# Tuning a minibinder against a putative NAD(P)H nitroreductase

The target is a putative bacterial NAD(P)H nitroreductase.

Target sequence: MDAIELLKTRRSVPPALLSAPGPDAAQLETLLAIATRVPDHGKLHPWRFVIYQGAAREKAGQIVYDAFMTACPDAEEAARKKESTRFTLAPLVIGVVSTAANHVKIPLWEQELSAGAVCENLVIAAHALGFGASWLTGWMAYDERVLAKLGIGSHEKLAGFVHVGTPREAVPDRPRPKLEDLVTYYGQNAGN

Starting binder: SDEEEMKRLLRYARRIMEVVTEDVKDFKDRIAVLVDFLEEDGIDEEFNGMSKEELKEYLSENLN

Co-folded model of the target and the binder:
């Protein structure tokens, strides 16, 4: 597929519509190699990955569910169902972890932006290989106790959980923002 | 067209419901589960600005 065509037409595929097979070992290696090909001021590599596949998805899902039920013991069935399946709908979940830390020269903001670039590059690579993906977070991404059980340290931040699988359906496109609302040509409105 | 777009969205909503509510028997509960999943993925926003309650009613009428 042409790269321009891919970038113009790809759409996030929700985890409920991602099925087996997920990437095999060689495809996963390719995905991760592409994901790390991003701008990285100072070559700090301020990111790493946690892979949830097979039974590990069920373990991760149980950790999240238990924490949710402790916090919300009276939660309705719909919420319980959603929380119990977050990590098990797609055959592969990739935790992209920011390891950004104070640096004498390289701002935290730039390090965190690099981790965001990793997330997006991973999504693009998944679609280029014929998979679907979604870059998601959720409440657990901001809960240090839960993150610790998911393999993410207290000094780290979760940039995203990227869900990957074989898409069950083509996803319809969504409305895109008007570029005119987002773009300013510097100096062109001078004279008022 | 808007009508074609809504038909495609309803197909996706039905497909998602089939996956996430396989073990849910009550139709109202299936719709509630479905809406929560649509909101998690941002798909609910594509239903013409409906509120959560409007969306539940709409999907109940169209996925029955």
């Amino acid at each position: 597929m042409d790269a321009i065509e891919l970038l113009k037409t790809r759409r996030s595929v929700p985890p409920a519509l991602l099925s087996a097979p997920g990437p095999d070992a060689a495809q996963l290696e390719t995905l991760l190699a592409i994901a790390t090909r991003v701008p990285d001021h100072g070559k700090l590599h301020p990111w790493r990955f946690v892979i949830y596949q097979g039974a590990a998805r069920e373990k991760a899902g149980q950790i999240v569910y238990d924490a949710f039920m402790t916090a919300c013991p009276d939660a309705e069935e719909a919420a319980r169902k959603k929380e119990s399946t977050r990590f098990t709908l797609a055959p592969l979940v990739i935790g992209v972890v920011s390891t950004a830390a104070n640096h004498v020269k390289i701002p935290l903001w730039e390090q965190e932006l690099s981790a965001g670039a990793v997330c997006e590059n991973l999504v693009i690579a998944a679609h280029a290989l014929g998979f679907g993906a979604s870059w998601l977070t959720g409440w657990m991404a901001y809960d240090e106790r839960v993150l610790a059980k998911l393999g993410i340290g207290s000094h780290e931040k979760l940039a995203g959980f990227v869900h990957v699988g074989t898409p069950r359906e083509a996803v319809p496109d969504r409305p895109r923002p008007k570029l005119e609302d987002l773009v300013t040509y510097y100096g062109q409105n001078a004279g008022n | 067209s808007d009508e074609e777009e809504m038909k495609r969205l309803l197909r996706y909503a039905r497909r998602i419901m089939e996956v996430v509510t396989e073990d849910v028997k009550d139709f109202k509960d299936r719709i509630a589960v479905l809406v929560d999943f649509l909101e998690e993925d941002g798909i609910d926003e594509e239903f013409n600005g409906m509120s959560k309650e409007e969306l539940k009613e709409y999907l109940s009428e169209n996925l029955n």

All structures and binding outcomes here are computed predictions, and none has been tested by experiment.

## The binder's helices and their charged side chains

In the model, does changing the binder's Asp36 to Glu, on its second helix, tighten or loosen the complex?

Result: It tightens the modelled complex. The starting binder has no reliable placement, whereas Glu36 rests against the target's helical Ala78, Ala79 and Lys82 and forms a salt bridge with that lysine. The longer side chain may fit this surface better. This mutant becomes the template, the best design so far, on which further mutations are made.

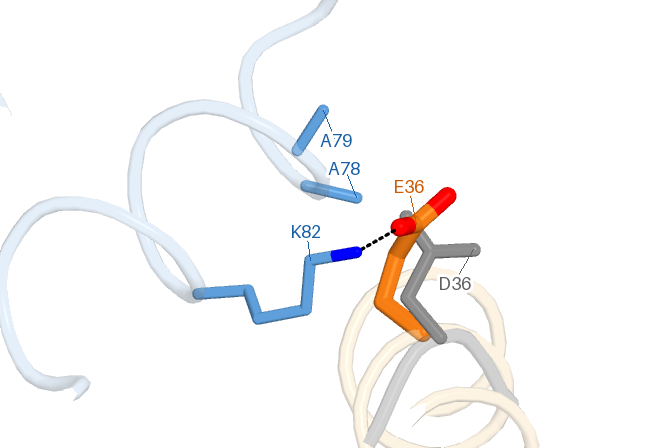
Asp36 to Glu beside target Ala78, Ala79 and Lys82, with the old side chain gray, the new one orange and target residues blue. The close-ups each come from a single predicted structure, whose polar contacts are dashed; the discussion ignores those that don't recur across predictions.

Good or bad for binding: Arg15 to Phe, on the binder's first helix?

Result: Bad, the prediction says, so the template keeps Arg15. Both side chains lie against Glu169 in a target loop, but only arginine pairs with its charge. A rigid aromatic ring may be a poor neighbour for this acid.

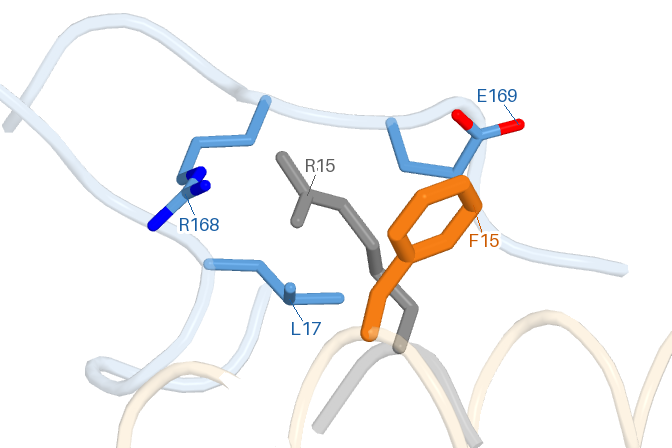
Arg15 to Phe, with target Leu17, Arg168 and Glu169.

Could you say whether Ala32 to Asp, on the binder's second helix, is a favourable change?

Result: Neutral for predicted binding, and Ala32 stays. Either residue only grazes target Ala78, so the new charge seems to have little to act on.

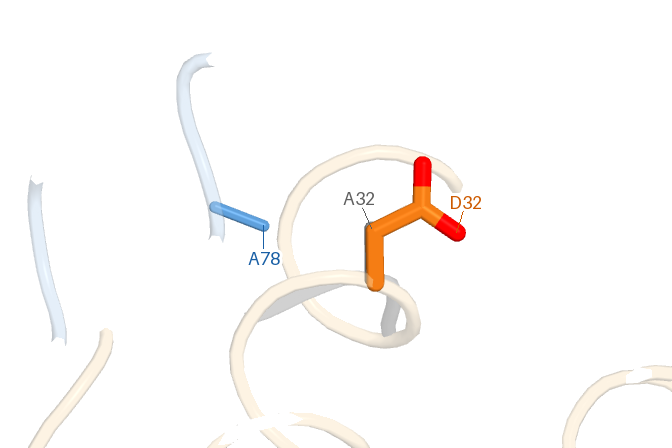
Ala32 to Asp, near target Ala78.

Consider Ala32 to Met at the same binder position. Does it raise, lower or preserve binding?

Result: It preserves computed binding, and the template is unchanged. Methionine brushes target Glu76 as well as Ala78 without settling against either, which suggests a position at the rim of the interface.

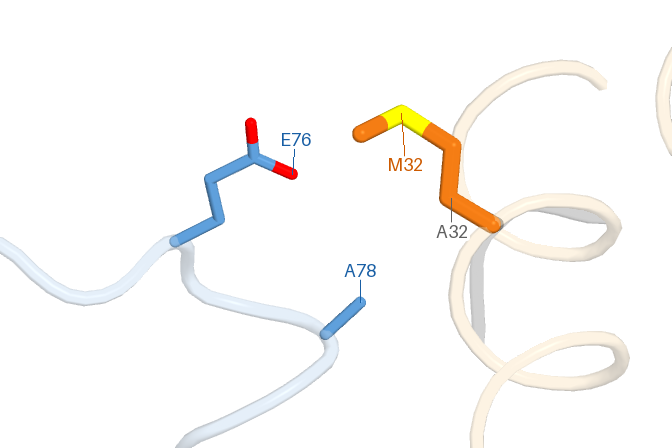
Ala32 to Met, near target Glu76 and Ala78.

Is Glu40 to Arg, further along the binder's second helix, harmful or helpful to the complex?

Result: Very harmful in the model, so Glu40 stays. The glutamate forms salt bridges with target Lys82 and Arg86, while the mutant cannot be placed with confidence. A positive side chain facing two positive partners probably turns attraction into repulsion.

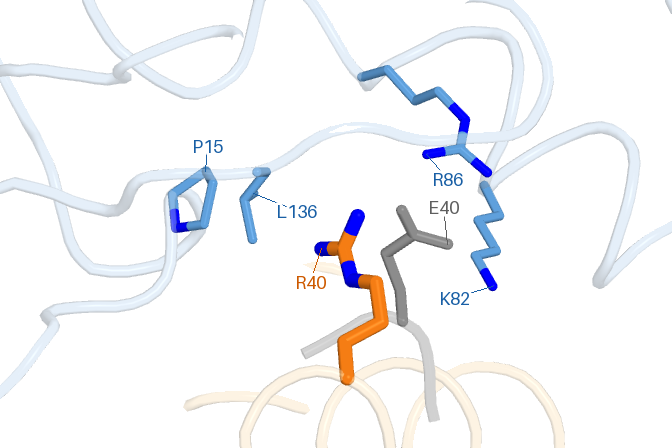
Glu40 to Arg, with target Pro15, Lys82, Arg86 and Leu136.

Can you tell whether binding gets worse or better with the binder's neighbouring Asp41 changed to Leu?

Result: Worse, by prediction, and the mutation is dropped. Like aspartate, leucine touches target Pro14, and its backbone adds a hydrogen bond to target Arg11. However, the binder shifts. Its Tyr12 loses packing against target Pro14, Leu17 and Val171, and new contacts made by binder Tyr12, Ile16 and Val20 apparently do not compensate.

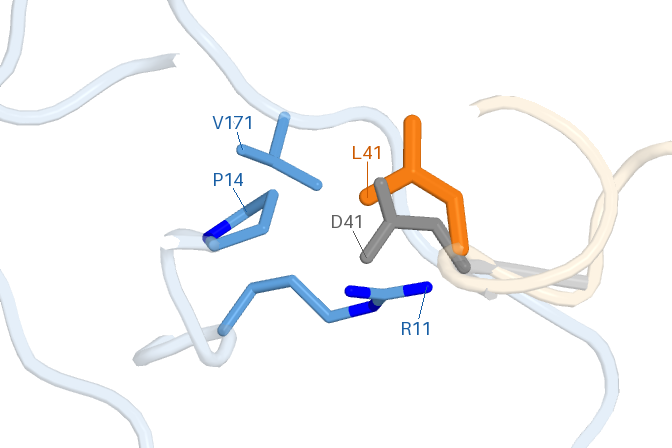
Asp41 to Leu, with the old binder overlaid on the new pose beside target Arg11, Pro14 and Val171.

In the model, does changing the binder's Glu36 to Arg tighten or loosen the complex?

Result: It loosens the modelled complex, so Glu36 remains. Arginine still meets target Ala78, Ala79 and Lys82 but cannot form a salt bridge with the lysine, which also trades binder Glu40 for Asp41 as a partner. Positive charge here plausibly disturbs the surrounding charge pairs.

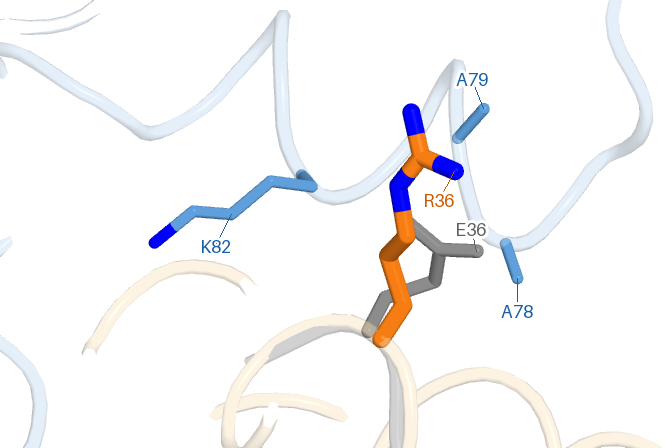
Glu36 to Arg, against target Ala78, Ala79 and Lys82.

## Packing against the target's loops and helix

Good or bad for binding: Tyr12 to Met, on the binder's first helix?

Result: Good for predicted binding, and this mutant becomes the template. Tyrosine contacts target Pro14, Leu17, Val171 and Pro172, while methionine keeps only Pro172. Meanwhile binder Ile16 replaces Asp41 against target Pro14, and binder Glu40 settles against target Arg86. The flexible methionine may let other side chains seat better, so a residue's own contacts can be a poor guide.

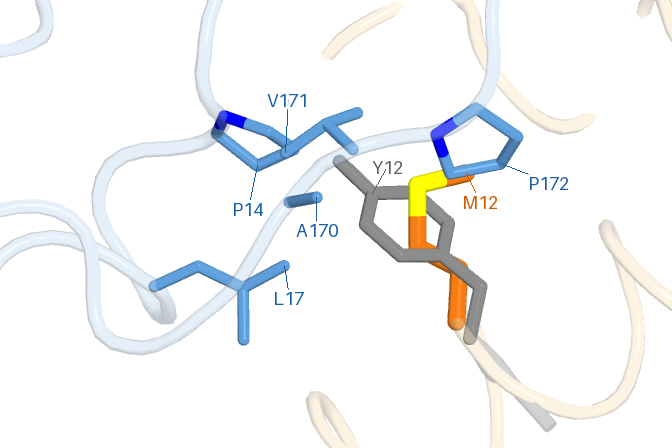
Tyr12 to Met, among target Pro14, Leu17, Ala170, Val171 and Pro172.

Would you call Phe37 to Lys, on the binder's second helix, a favourable change?

Result: No, it is predicted to be strongly unfavourable, and Phe37 stays. The ring lies against target Lys82 and Leu89, and with lysine the model finds no dependable pose. Putting a positive charge between a leucine and another lysine probably spoils the hydrophobic packing.

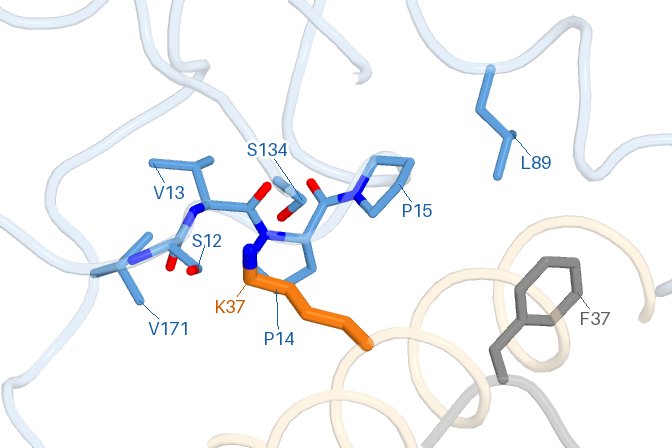
Phe37 to Lys, overlaid on the template's pose, with target residues including Pro14, Pro15 and Leu89.

Consider the binder's Glu36 to Val. Does it raise, lower or preserve binding?

Result: It preserves modelled binding, and the template keeps Glu36. Valine contacts target Ala78 and Lys82, and that lysine now pairs with binder Asp41 instead of Glu36 and Glu40. The salt bridge from position 36 therefore looks dispensable, at least in this template.

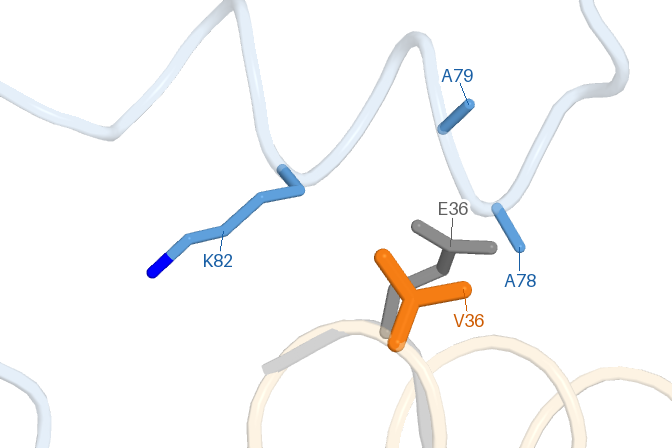
Glu36 to Val, against target Ala78, Ala79 and Lys82.

Is Val33 to Ile, on the binder's second helix, harmful or helpful to the complex?

Result: Neither; it is computed to be roughly neutral, and Val33 stays. Both branched side chains sit against Ala78 and Lys81 of the target helix, where there seems to be room for an extra carbon.

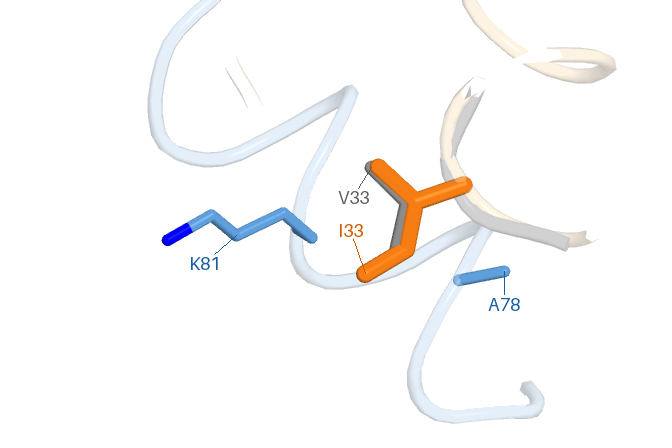
Val33 to Ile, beside target Ala78 and Lys81.

Does binding get worse or better with the binder's Phe37 changed to Val?

Result: Far worse, by prediction, so Phe37 is retained. Phenylalanine reaches target Lys82 and Leu89, whereas the valine mutant has no trustworthy placement. Being hydrophobic is apparently not enough, and the ring's size or shape probably matters too.

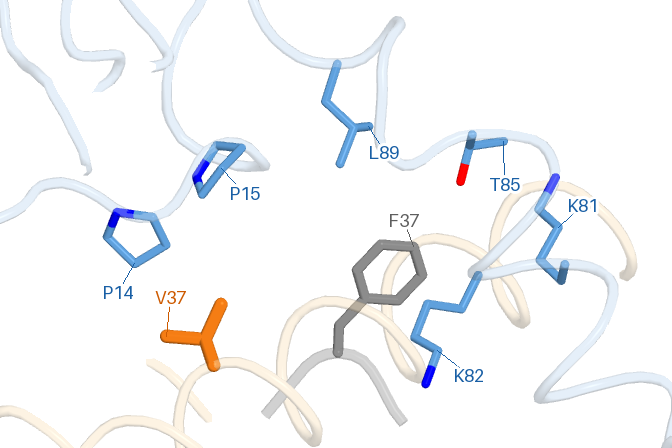
Phe37 to Val, overlaid on the template's pose, with target residues including Lys82, Thr85 and Leu89.

In the model, does changing the binder's Val33 to Trp tighten or loosen the complex?

Result: It greatly loosens the modelled complex and is set aside. Tryptophan keeps target Ala78 and Lys81 and adds Glu77, while binder Phe37 gains target Lys81. These added contacts do not explain the loss, though the ring may be too bulky for a site that accepts valine and isoleucine.

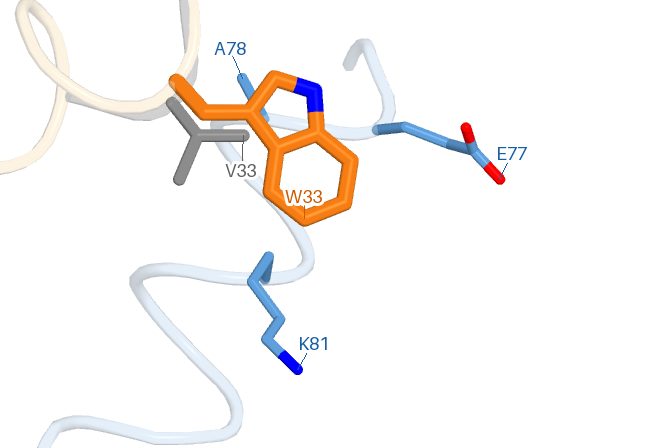
Val33 to Trp, beside target Glu77, Ala78 and Lys81.

Good or bad for binding: Asp41 to Trp, on the binder's second helix?

Result: Good, in the prediction, and Trp41 joins the template. Aspartate only skims target Pro14, Pro15 and Leu136, while tryptophan presses against all of them plus Ala16 and Leu89. Its broad ring appears to suit this nonpolar patch. Leucine fares worse here, although on an earlier template, so shape may count as well as hydrophobicity.

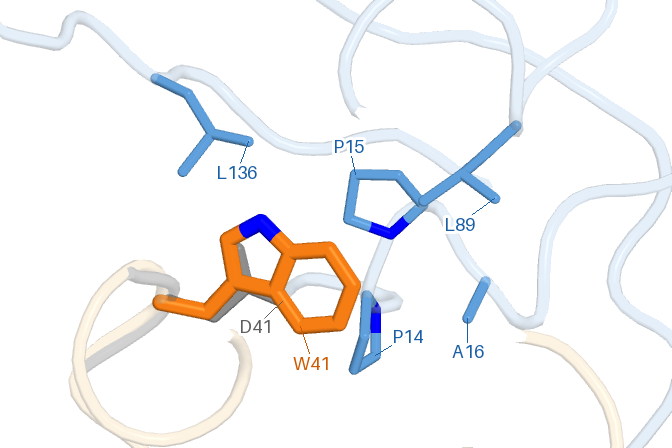
Asp41 to Trp, among target Pro14, Pro15, Ala16, Leu89 and Leu136.

## Around the flanks of the interface

Could you say whether the binder's Arg15 to Met is a favourable change?

Result: Neutral in the model, so Arg15 stays. Methionine gives up the salt bridge to target Glu169 but still lies against it, and also reaches target Leu17. That packing, which phenylalanine does not achieve, may offset the lost charge pair.

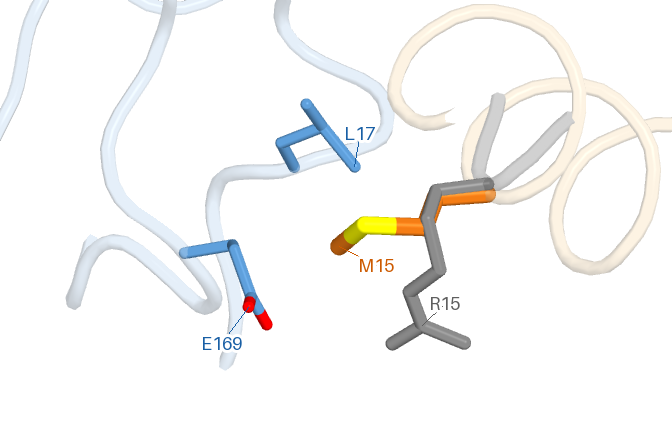
Arg15 to Met, with target Leu17 and Glu169.

Consider Glu45 to Asp, in a binder loop. Does it raise, lower or preserve binding?

Result: It preserves predicted binding, and the template keeps Glu45. Both acids make only glancing contact with target Arg174, so shortening the side chain probably changes little.

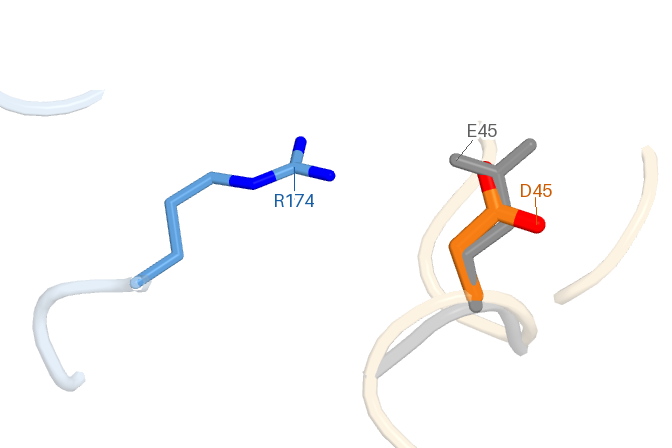
Glu45 to Asp, near target Arg174.

Is the binder's Val33 to Tyr harmful or helpful to the complex?

Result: Very harmful, as computed, and Val33 remains. Like tryptophan, tyrosine adds target Glu77 to the existing contacts with Ala78 and Lys81. The contacts alone give no reason, but the matching outcomes suggest that large rings fit poorly against this stretch of helix.

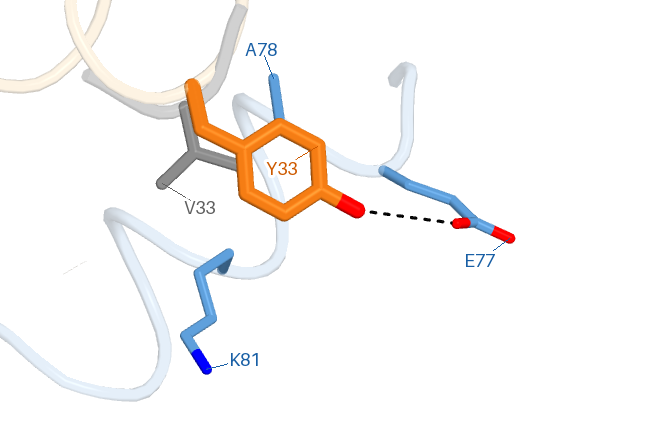
Val33 to Tyr, beside target Glu77, Ala78 and Lys81.

Can you tell whether binding gets worse or better with Leu9 to Met, on the binder's first helix?

Result: Most likely neither, according to the model, and Leu9 stays. Methionine rests against target Pro172, which leucine hardly reaches, but the closer contact brings no clear benefit.

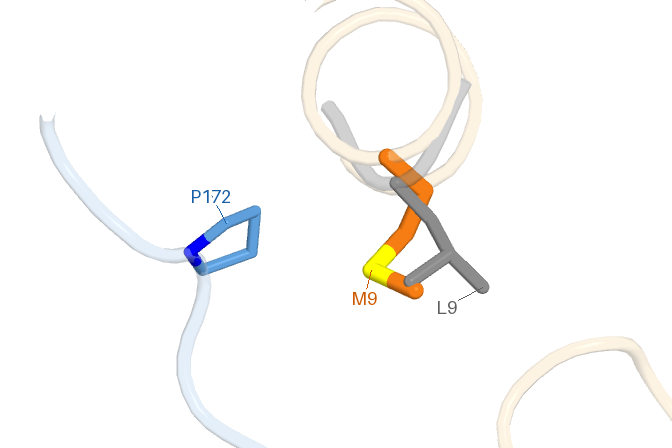
Leu9 to Met, near target Pro172.

## The interface as a whole

The best design carries Asp36 to Glu, Tyr12 to Met and Asp41 to Trp. Its predicted binding is far better than the starting binder's, and its interface is modelled with confidence.

Final binder: SDEEEMKRLLRMARRIMEVVTEDVKDFKDRIAVLVEFLEEWGIDEEFNGMSKEELKEYLSENLN

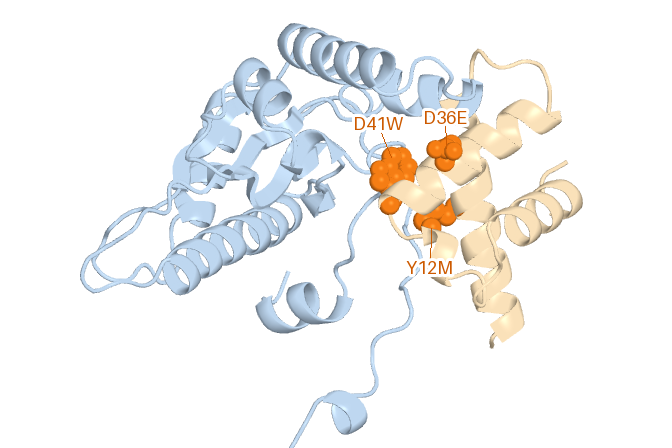
The final complex, with the target pale blue, the binder pale orange and side chains that differ from the start as orange spheres.

On the binder's second helix, the predictions favour large aromatic side chains at two positions: Phe37 against target Lys82, Arg86 and Leu89, and Trp41 on the nonpolar patch around target Pro14. They also favour an acid at position 40, paired with target Lys82 and Arg86. Binder position 36 takes glutamate or valine, and position 33 suits a compact, branched valine or isoleucine.

On the first helix, they prefer methionine to tyrosine at position 12, which in the final model meets target Leu17, Val171 and Pro172. Binder position 15 accepts arginine or methionine, and the mutations tried at 9, 32 and 45 make little difference.

The binder residues that the predictions advise against are arginine at 36 or 40, aspartate at 36, lysine or valine at 37, aspartate or leucine at 41, phenylalanine at 15 and large rings at 33.